A helical minibinder against an AIG2-like protein

The starting design was an 84-residue minibinder that set three helices against a gamma-glutamylcyclotransferase AIG2-like domain-containing protein from Actinomycetes. All structures and changes in binding described here were computed, and none was checked by experiment.

The target sequence, possibly a single domain of the protein: MEHLFSYGTLRLASVQRGTFGAELPTRDDALPGFRLGMLTITDPHVIALSGSDQHPILEATDDPTDRVAGSVLDLTPEQLAAADAYEVADYVRVAVTLASGTPAWVYVAAR

The starting binder: MSRAERVIDEVIEGMKDVQRIIKERGGRLSGAEIDEFIRFYERAIRLVASAAREEEDETLRIILFDLLMRAERHYMEVRRLPRQ

In silico complex, binder last:
């Protein structure tokens, strides 16, 4: 089983059903060394629609006391491939160690 | 069901439908179809951004921002599709 940490929409039962064909058991955990930073949006159409040029984005820090709360999903290799397809090409999957000590995957914005 | 959860469910379902249709058509869509999808994403972005501003629960607010980023990216992708 692969462990996937999610702070976003994959935490939701409806998203899991649409992505994996089933709701999955989850457990709470936290991602150390990361915080929700801010991304500046430059597309004026997007800014007009959302009402903001600032959106939170997950970013790594040098401070291990920074943490982002989320859920761990236990995935088969096939389910991990489905999660990759859901997260689209702009995100990459990286290996992390969660606050619990669990080794896991997390999706971060591609550089 | 909270407002956040209703908005999330509606937007995710609509996005899946749009992406399924684009895939089935190989990206070959009429201008009317593209305009319909643009209108969907414009509504989705407004709804999700508004829900995120109102949401007091940090967990749901973070989920709403994740959804907002996805909707915005898909919106920009649909705007770039060639019109048939």
């Amino acid at each position: 089983m692969e462990h996937l940490f999610s702070y976003g929409t994959l935490r939701l039962a409806s998203v899991q059903r649409g992505t994996f064909g089933a709701e999955l058991p989850t457990r709470d955990d936290a991602l150390p060394g990361f915080r929700l930073g801010m991304l500046t949006i430059t597309d004026p159409h997007v800014i007009a629609l959302s009402g903001s040029d600032q959106h939170p984005i997950l970013e790594a820090t040098d401070d291990p006391t920074d943490r982002v709360a989320g859920s761990v999903l236990d995935l088969t290799p096939e389910q991990l491939a489905a999660a990759d397809a859901y997260e689209v090409a702009d995100y990459v999957r990286v290996a992390v160690t969660l606050a619990s000590g669990t080794p896991a995957w997390v999706y971060v914005a591609a550089r | 069901m909270s407002r956040a959860e209703r908005v999330i469910d509606e937007v995710i379902e609509g996005m899946k439908d749009v992406q399924r249709i684009i895939k089935e058509r190989g990206g070959r869509l009429s201008g009317a179809e593209i305009d319909e999808f643009i209108r969907f994403y414009e509504r989705a972005i407004r709804l999700v951004a508004s829900a995120a501003r109102e949401e007091e629960d940090e967990t749901l607010r973070i989920i709403l921002f994740d959804l907002l980023m996805r909707a915005e990216r898909h919106y920009m992708e649909v705007r770039r599709l060639p019109r048939q």

Binder helix 1 lay against target L12, S14 and V15, and helix 2 rested on target L49 and S50. Helix 3 made the broadest contact. Its I63 and D66 sat on target G8 and T9, while its R70, R73 and R79 formed salt bridges with target E87, D90 and D43, respectively.

The first round tried R73Y in helix 3, and predicted binding was stronger. The tyrosine gave up the salt bridge to target D90 but still lay against that residue, also reaching target V88 and hydrogen bonding to the backbone of A89. Nearby, binder M69 shifted from target L39 and H55 to V88 and Y91. A ring seemed to suit this loop better than a charge pair, and the variant became the current lead.

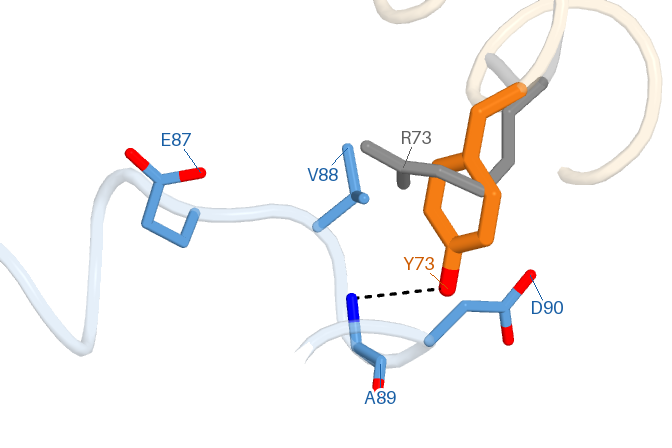
R73Y beside target V88, A89 and D90, with the old side chain gray, the new one orange and target residues blue. Each close-up shows one of several predicted models, with close polar atoms joined by dashes; a bond that most other predictions lack is treated as absent in the text.

R79K, farther along helix 3, left computed binding about the same. The arginine had made a salt bridge to target D43 and a hydrogen bond to H45, whereas lysine only grazed the histidine. Those polar links apparently added little, and the lead kept R79.

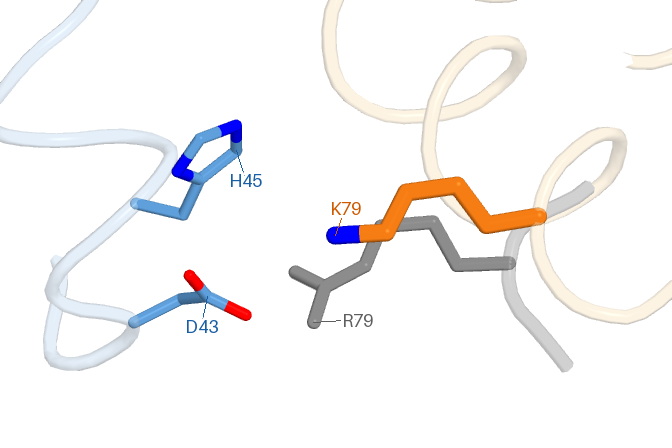
R79K with target D43 and H45.

With I12F in helix 1, the binder was predicted to bind more tightly. Isoleucine had touched only target V15, but the larger ring spanned V15, G18 and Y86, probably filling space between two target helices. Binder K16 also came to rest on target G18. The replacement was carried forward.

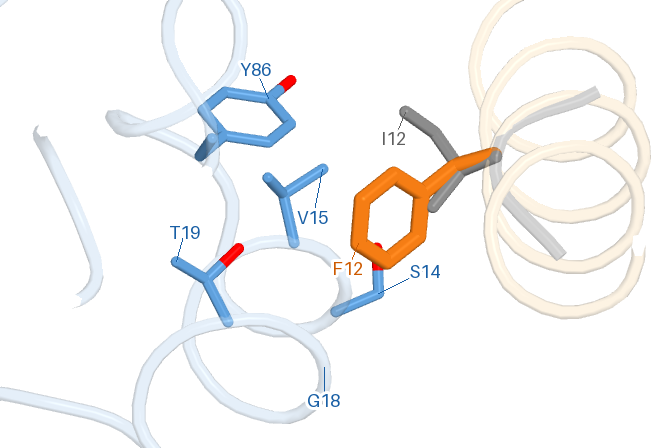
I12F among target V15, G18, T19 and Y86.

D9A, also in helix 1, ranked level with the current lead and was not kept. Alanine lost the aspartate's hydrogen bond to target S14. Such bonds are often worth little where water can take their place.

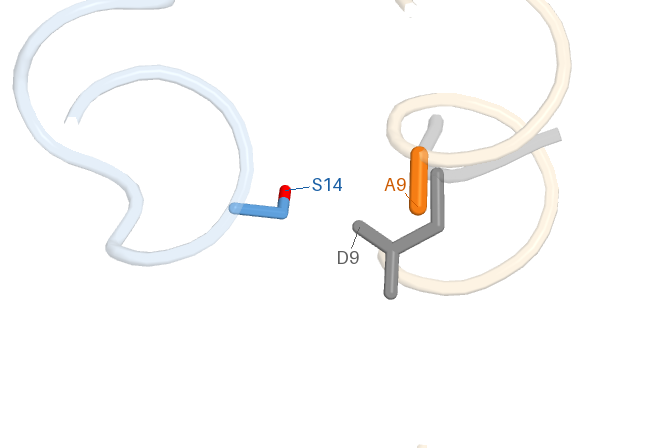
D9A next to target S14.

The next round paired D66H with M76R in helix 3, and computed binding went down. Histidine preserved the aspartate's hydrogen bonds to target T9 and added one to E87, but binder R70 lost its salt bridge to that glutamate, and binder L67 came away from target T9. At position 76, arginine traded the methionine's contact with target V46 for a glancing one with D43. This round alone could not apportion the loss, and both replacements were dropped.

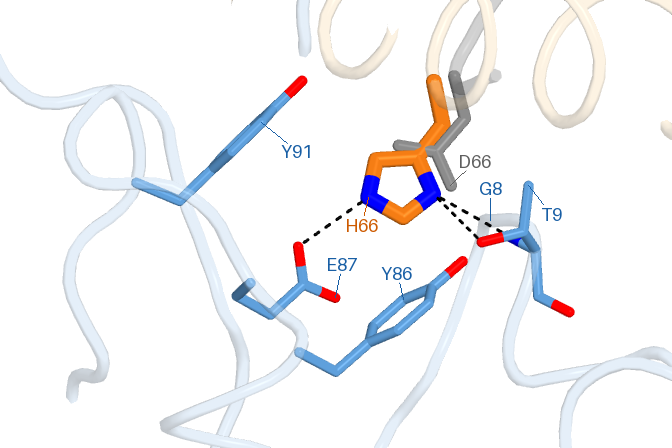
D66H with target G8, T9, E87 and Y91.

Combining I63H with D66F made predicted binding far weaker. The original side chains had both fitted against target G8 and T9, and phenylalanine cannot reproduce the side-chain hydrogen bonds of aspartate. The variant could not be placed reliably on the target, however, so there were no new contacts to interpret. It was discarded.

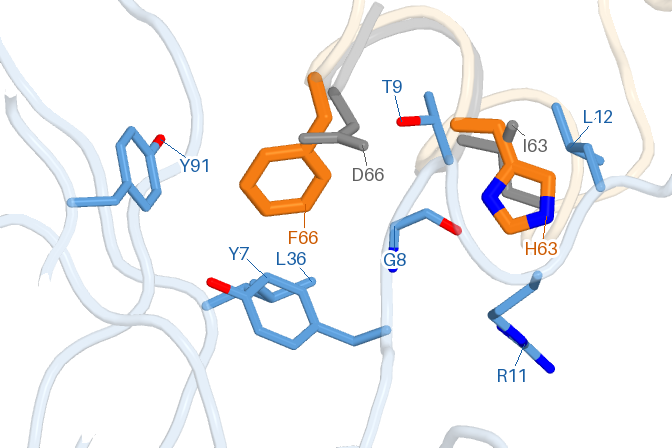
I63H and D66F with target G8, T9, R11 and L12.

M76R by itself made no appreciable difference to predicted affinity. The arginine lay against target V46, as methionine had, and also touched D43. It was not adopted, but its neutrality pointed to D66H as the likely source of the loss when the two were combined.

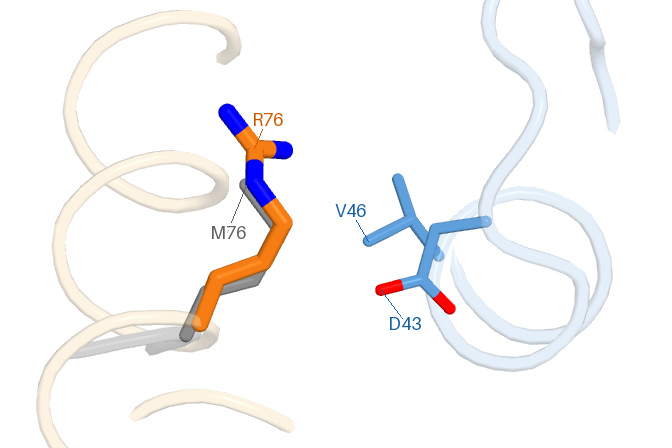
M76R beside target D43 and V46.

Back in helix 1, E13Y was expected to enhance affinity. The glutamate had no consistent partner, while tyrosine lay against target S14 and G18 and hydrogen bonded to their backbone. Either the added contacts or the removal of a negative charge could have been responsible. Y13 joined Y73 and F12 in the current lead.

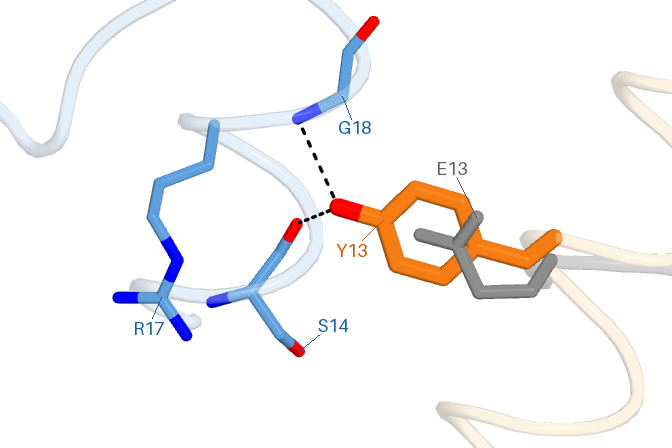
E13Y with target S14, R17 and G18.

F65E in helix 3 left the ranking essentially unchanged. Glutamate leaned on target P56 just as phenylalanine had, suggesting that this contact did not need an aromatic ring. The lead retained F65.

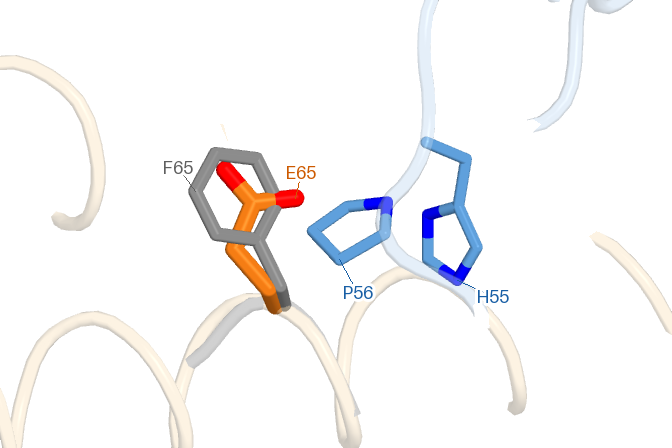
F65E near target H55 and P56.

D9A was then tried on the lead containing Y13, and computed binding again held steady. The hydrogen bond to target S14 gave way to a marginal touch, as before, and the replacement was set aside.

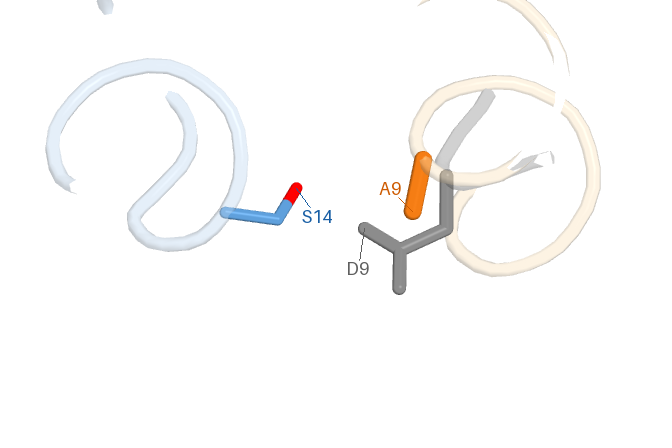
D9A and target S14.

A variant carrying I8V in helix 1 and I62R in helix 3 was predicted to bind about as well as the current lead. The smaller valine still reached target L12. Arginine kept the isoleucine's contact with target L36 but not the one with Y7. Neither was carried forward.

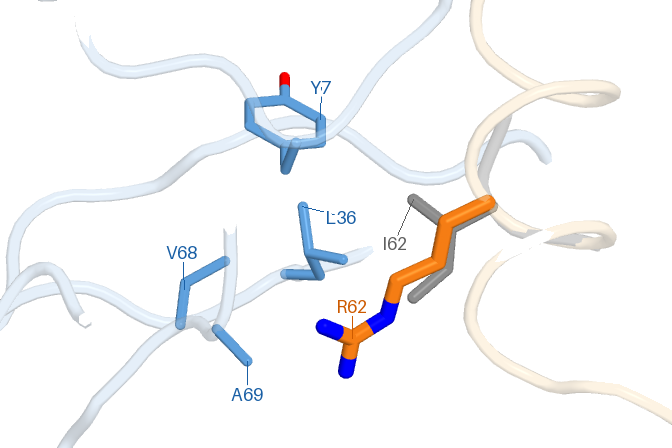
I62R with target Y7 and L36.

I63S was expected to reduce affinity. Isoleucine had covered target G8, T9 and L12. Serine stayed against T9 and hydrogen bonded to the G8 backbone but no longer reached L12, and binder Y13 lost its packing against target S14. The new polar bond probably could not repay the lost nonpolar burial, so I63 stayed.

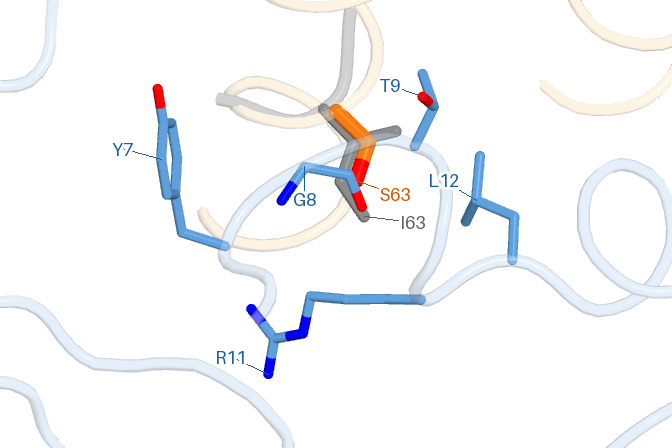
I63S among target G8, T9, R11 and L12.

With R70W, the binder was predicted to bind much more weakly. Tryptophan kept the packing and backbone hydrogen bond at target Y86 and added contact with V88. It lacked the arginine's hydrogen bond to the Y86 side chain and its salt bridge to target E87. Losing these interactions was the likely cost, although the bulk of the ring may also have mattered. The lead kept R70.

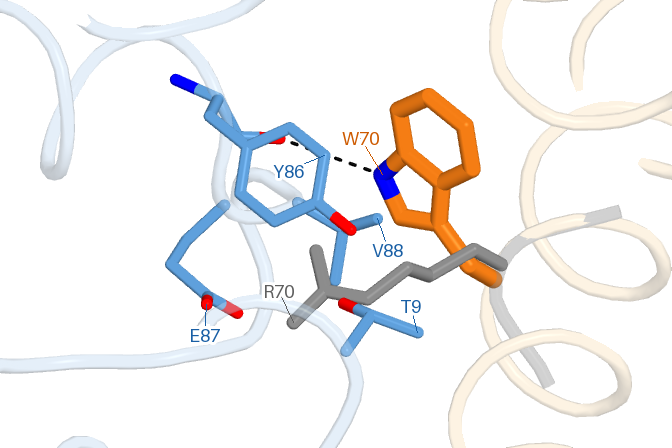
R70W with target Y86, E87 and V88.

Y75F and R79E, made together in helix 3, ranked alongside the current lead. Phenylalanine held the tyrosine's contacts with target V46 and L49 and also touched H45. Glutamate hydrogen bonded to that histidine, as arginine had, but brought a negative charge near target D43. Binder E42 gained a hydrogen bond to the same histidine. The pair was not retained.

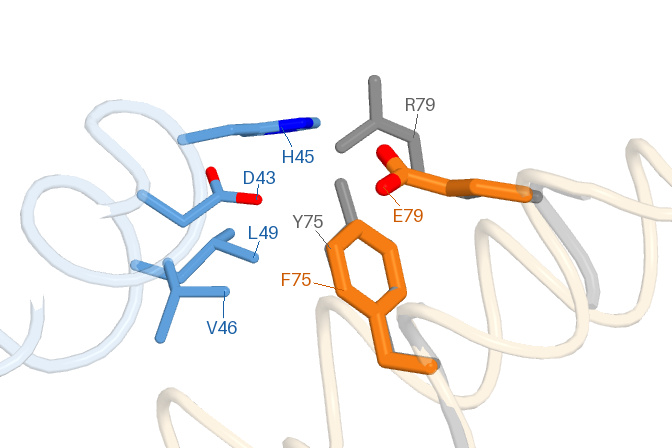
Y75F and R79E beside target D43, H45, V46 and L49.

R79E alone also left predicted binding about the same and was not kept. Here the glutamate sat near target D43 without the arginine's hold on H45. Binder E42 and Y75 both formed hydrogen bonds to that histidine, which may have compensated.

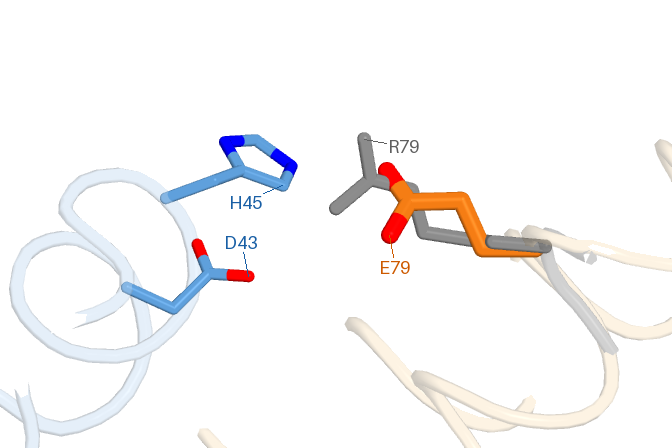
R79E with target D43 and H45.

When D9E in helix 1 was combined with L67M in helix 3, computed binding went up. Glutamate rested against target S14 instead of hydrogen bonding to it, methionine took over the leucine's contact with target T9, and binder E5 gained a contact with target L12. These modest shifts did not clearly explain the gain, and neither replacement was tested alone. Both entered the current lead.

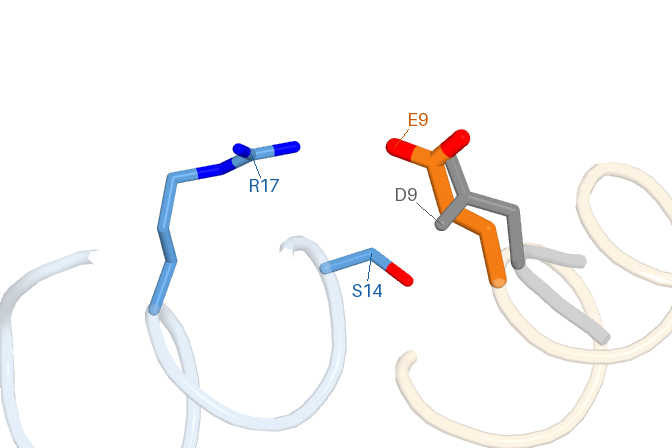
D9E near target S14 and R17.

Y13Q had no clear effect on predicted affinity, although glutamine kept none of the tyrosine's contacts with target S14 and G18. The earlier gain from E13Y may therefore have owed more to removing the glutamate than to adding the ring. Y13 remained in place.

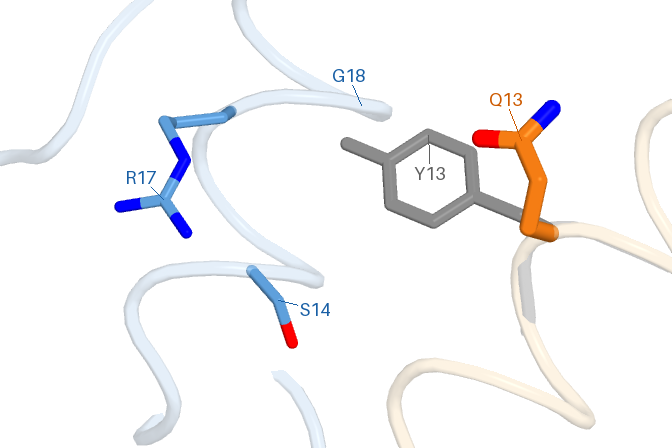
Y13Q with target S14, R17 and G18.

The best design overall carried D9E, I12F, E13Y, L67M and R73Y. It ranked far higher than the start, and its interface was modelled with confidence.

Its sequence: MSRAERVIEEVFYGMKDVQRIIKERGGRLSGAEIDEFIRFYERAIRLVASAAREEEDETLRIILFDMLMRAEYHYMEVRRLPRQ

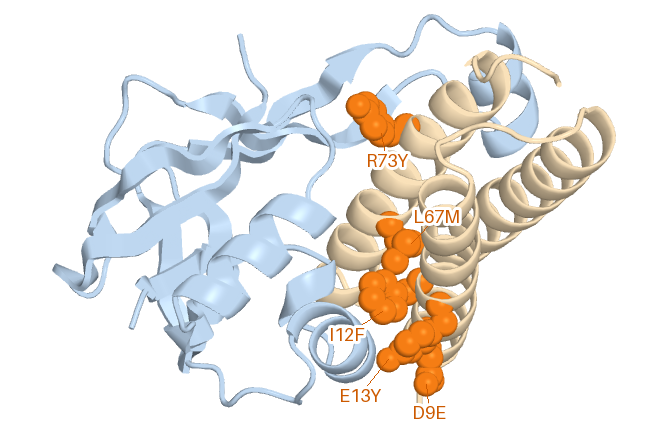
The final complex, with the target pale blue, the binder pale orange and side chains that differ from the start shown as orange spheres.

Taken together, the predictions favored a binder anchored through helix 3. That meant a nonpolar side chain at binder position 63 over target G8, T9 and L12, an arginine at 70 engaging target Y86 and E87, and probably a compact aspartate at 66 hydrogen bonding to target T9. They also favored aromatic rings at binder position 12, between target V15, G18 and Y86, and at 73, against the target loop from V88 to D90. Binder position 13 did well with uncharged tyrosine or glutamine, and binder E9 and M67 were favored as a pair.

Binder positions 8, 62, 65, 75, 76 and 79 tolerated the replacements tried, even a charge reversal at 79. What the predictions disfavored was a glutamate at 13, a small polar residue at 63, probably a histidine at 66, and above all tryptophan at 70 or rings at 63 and 66 together.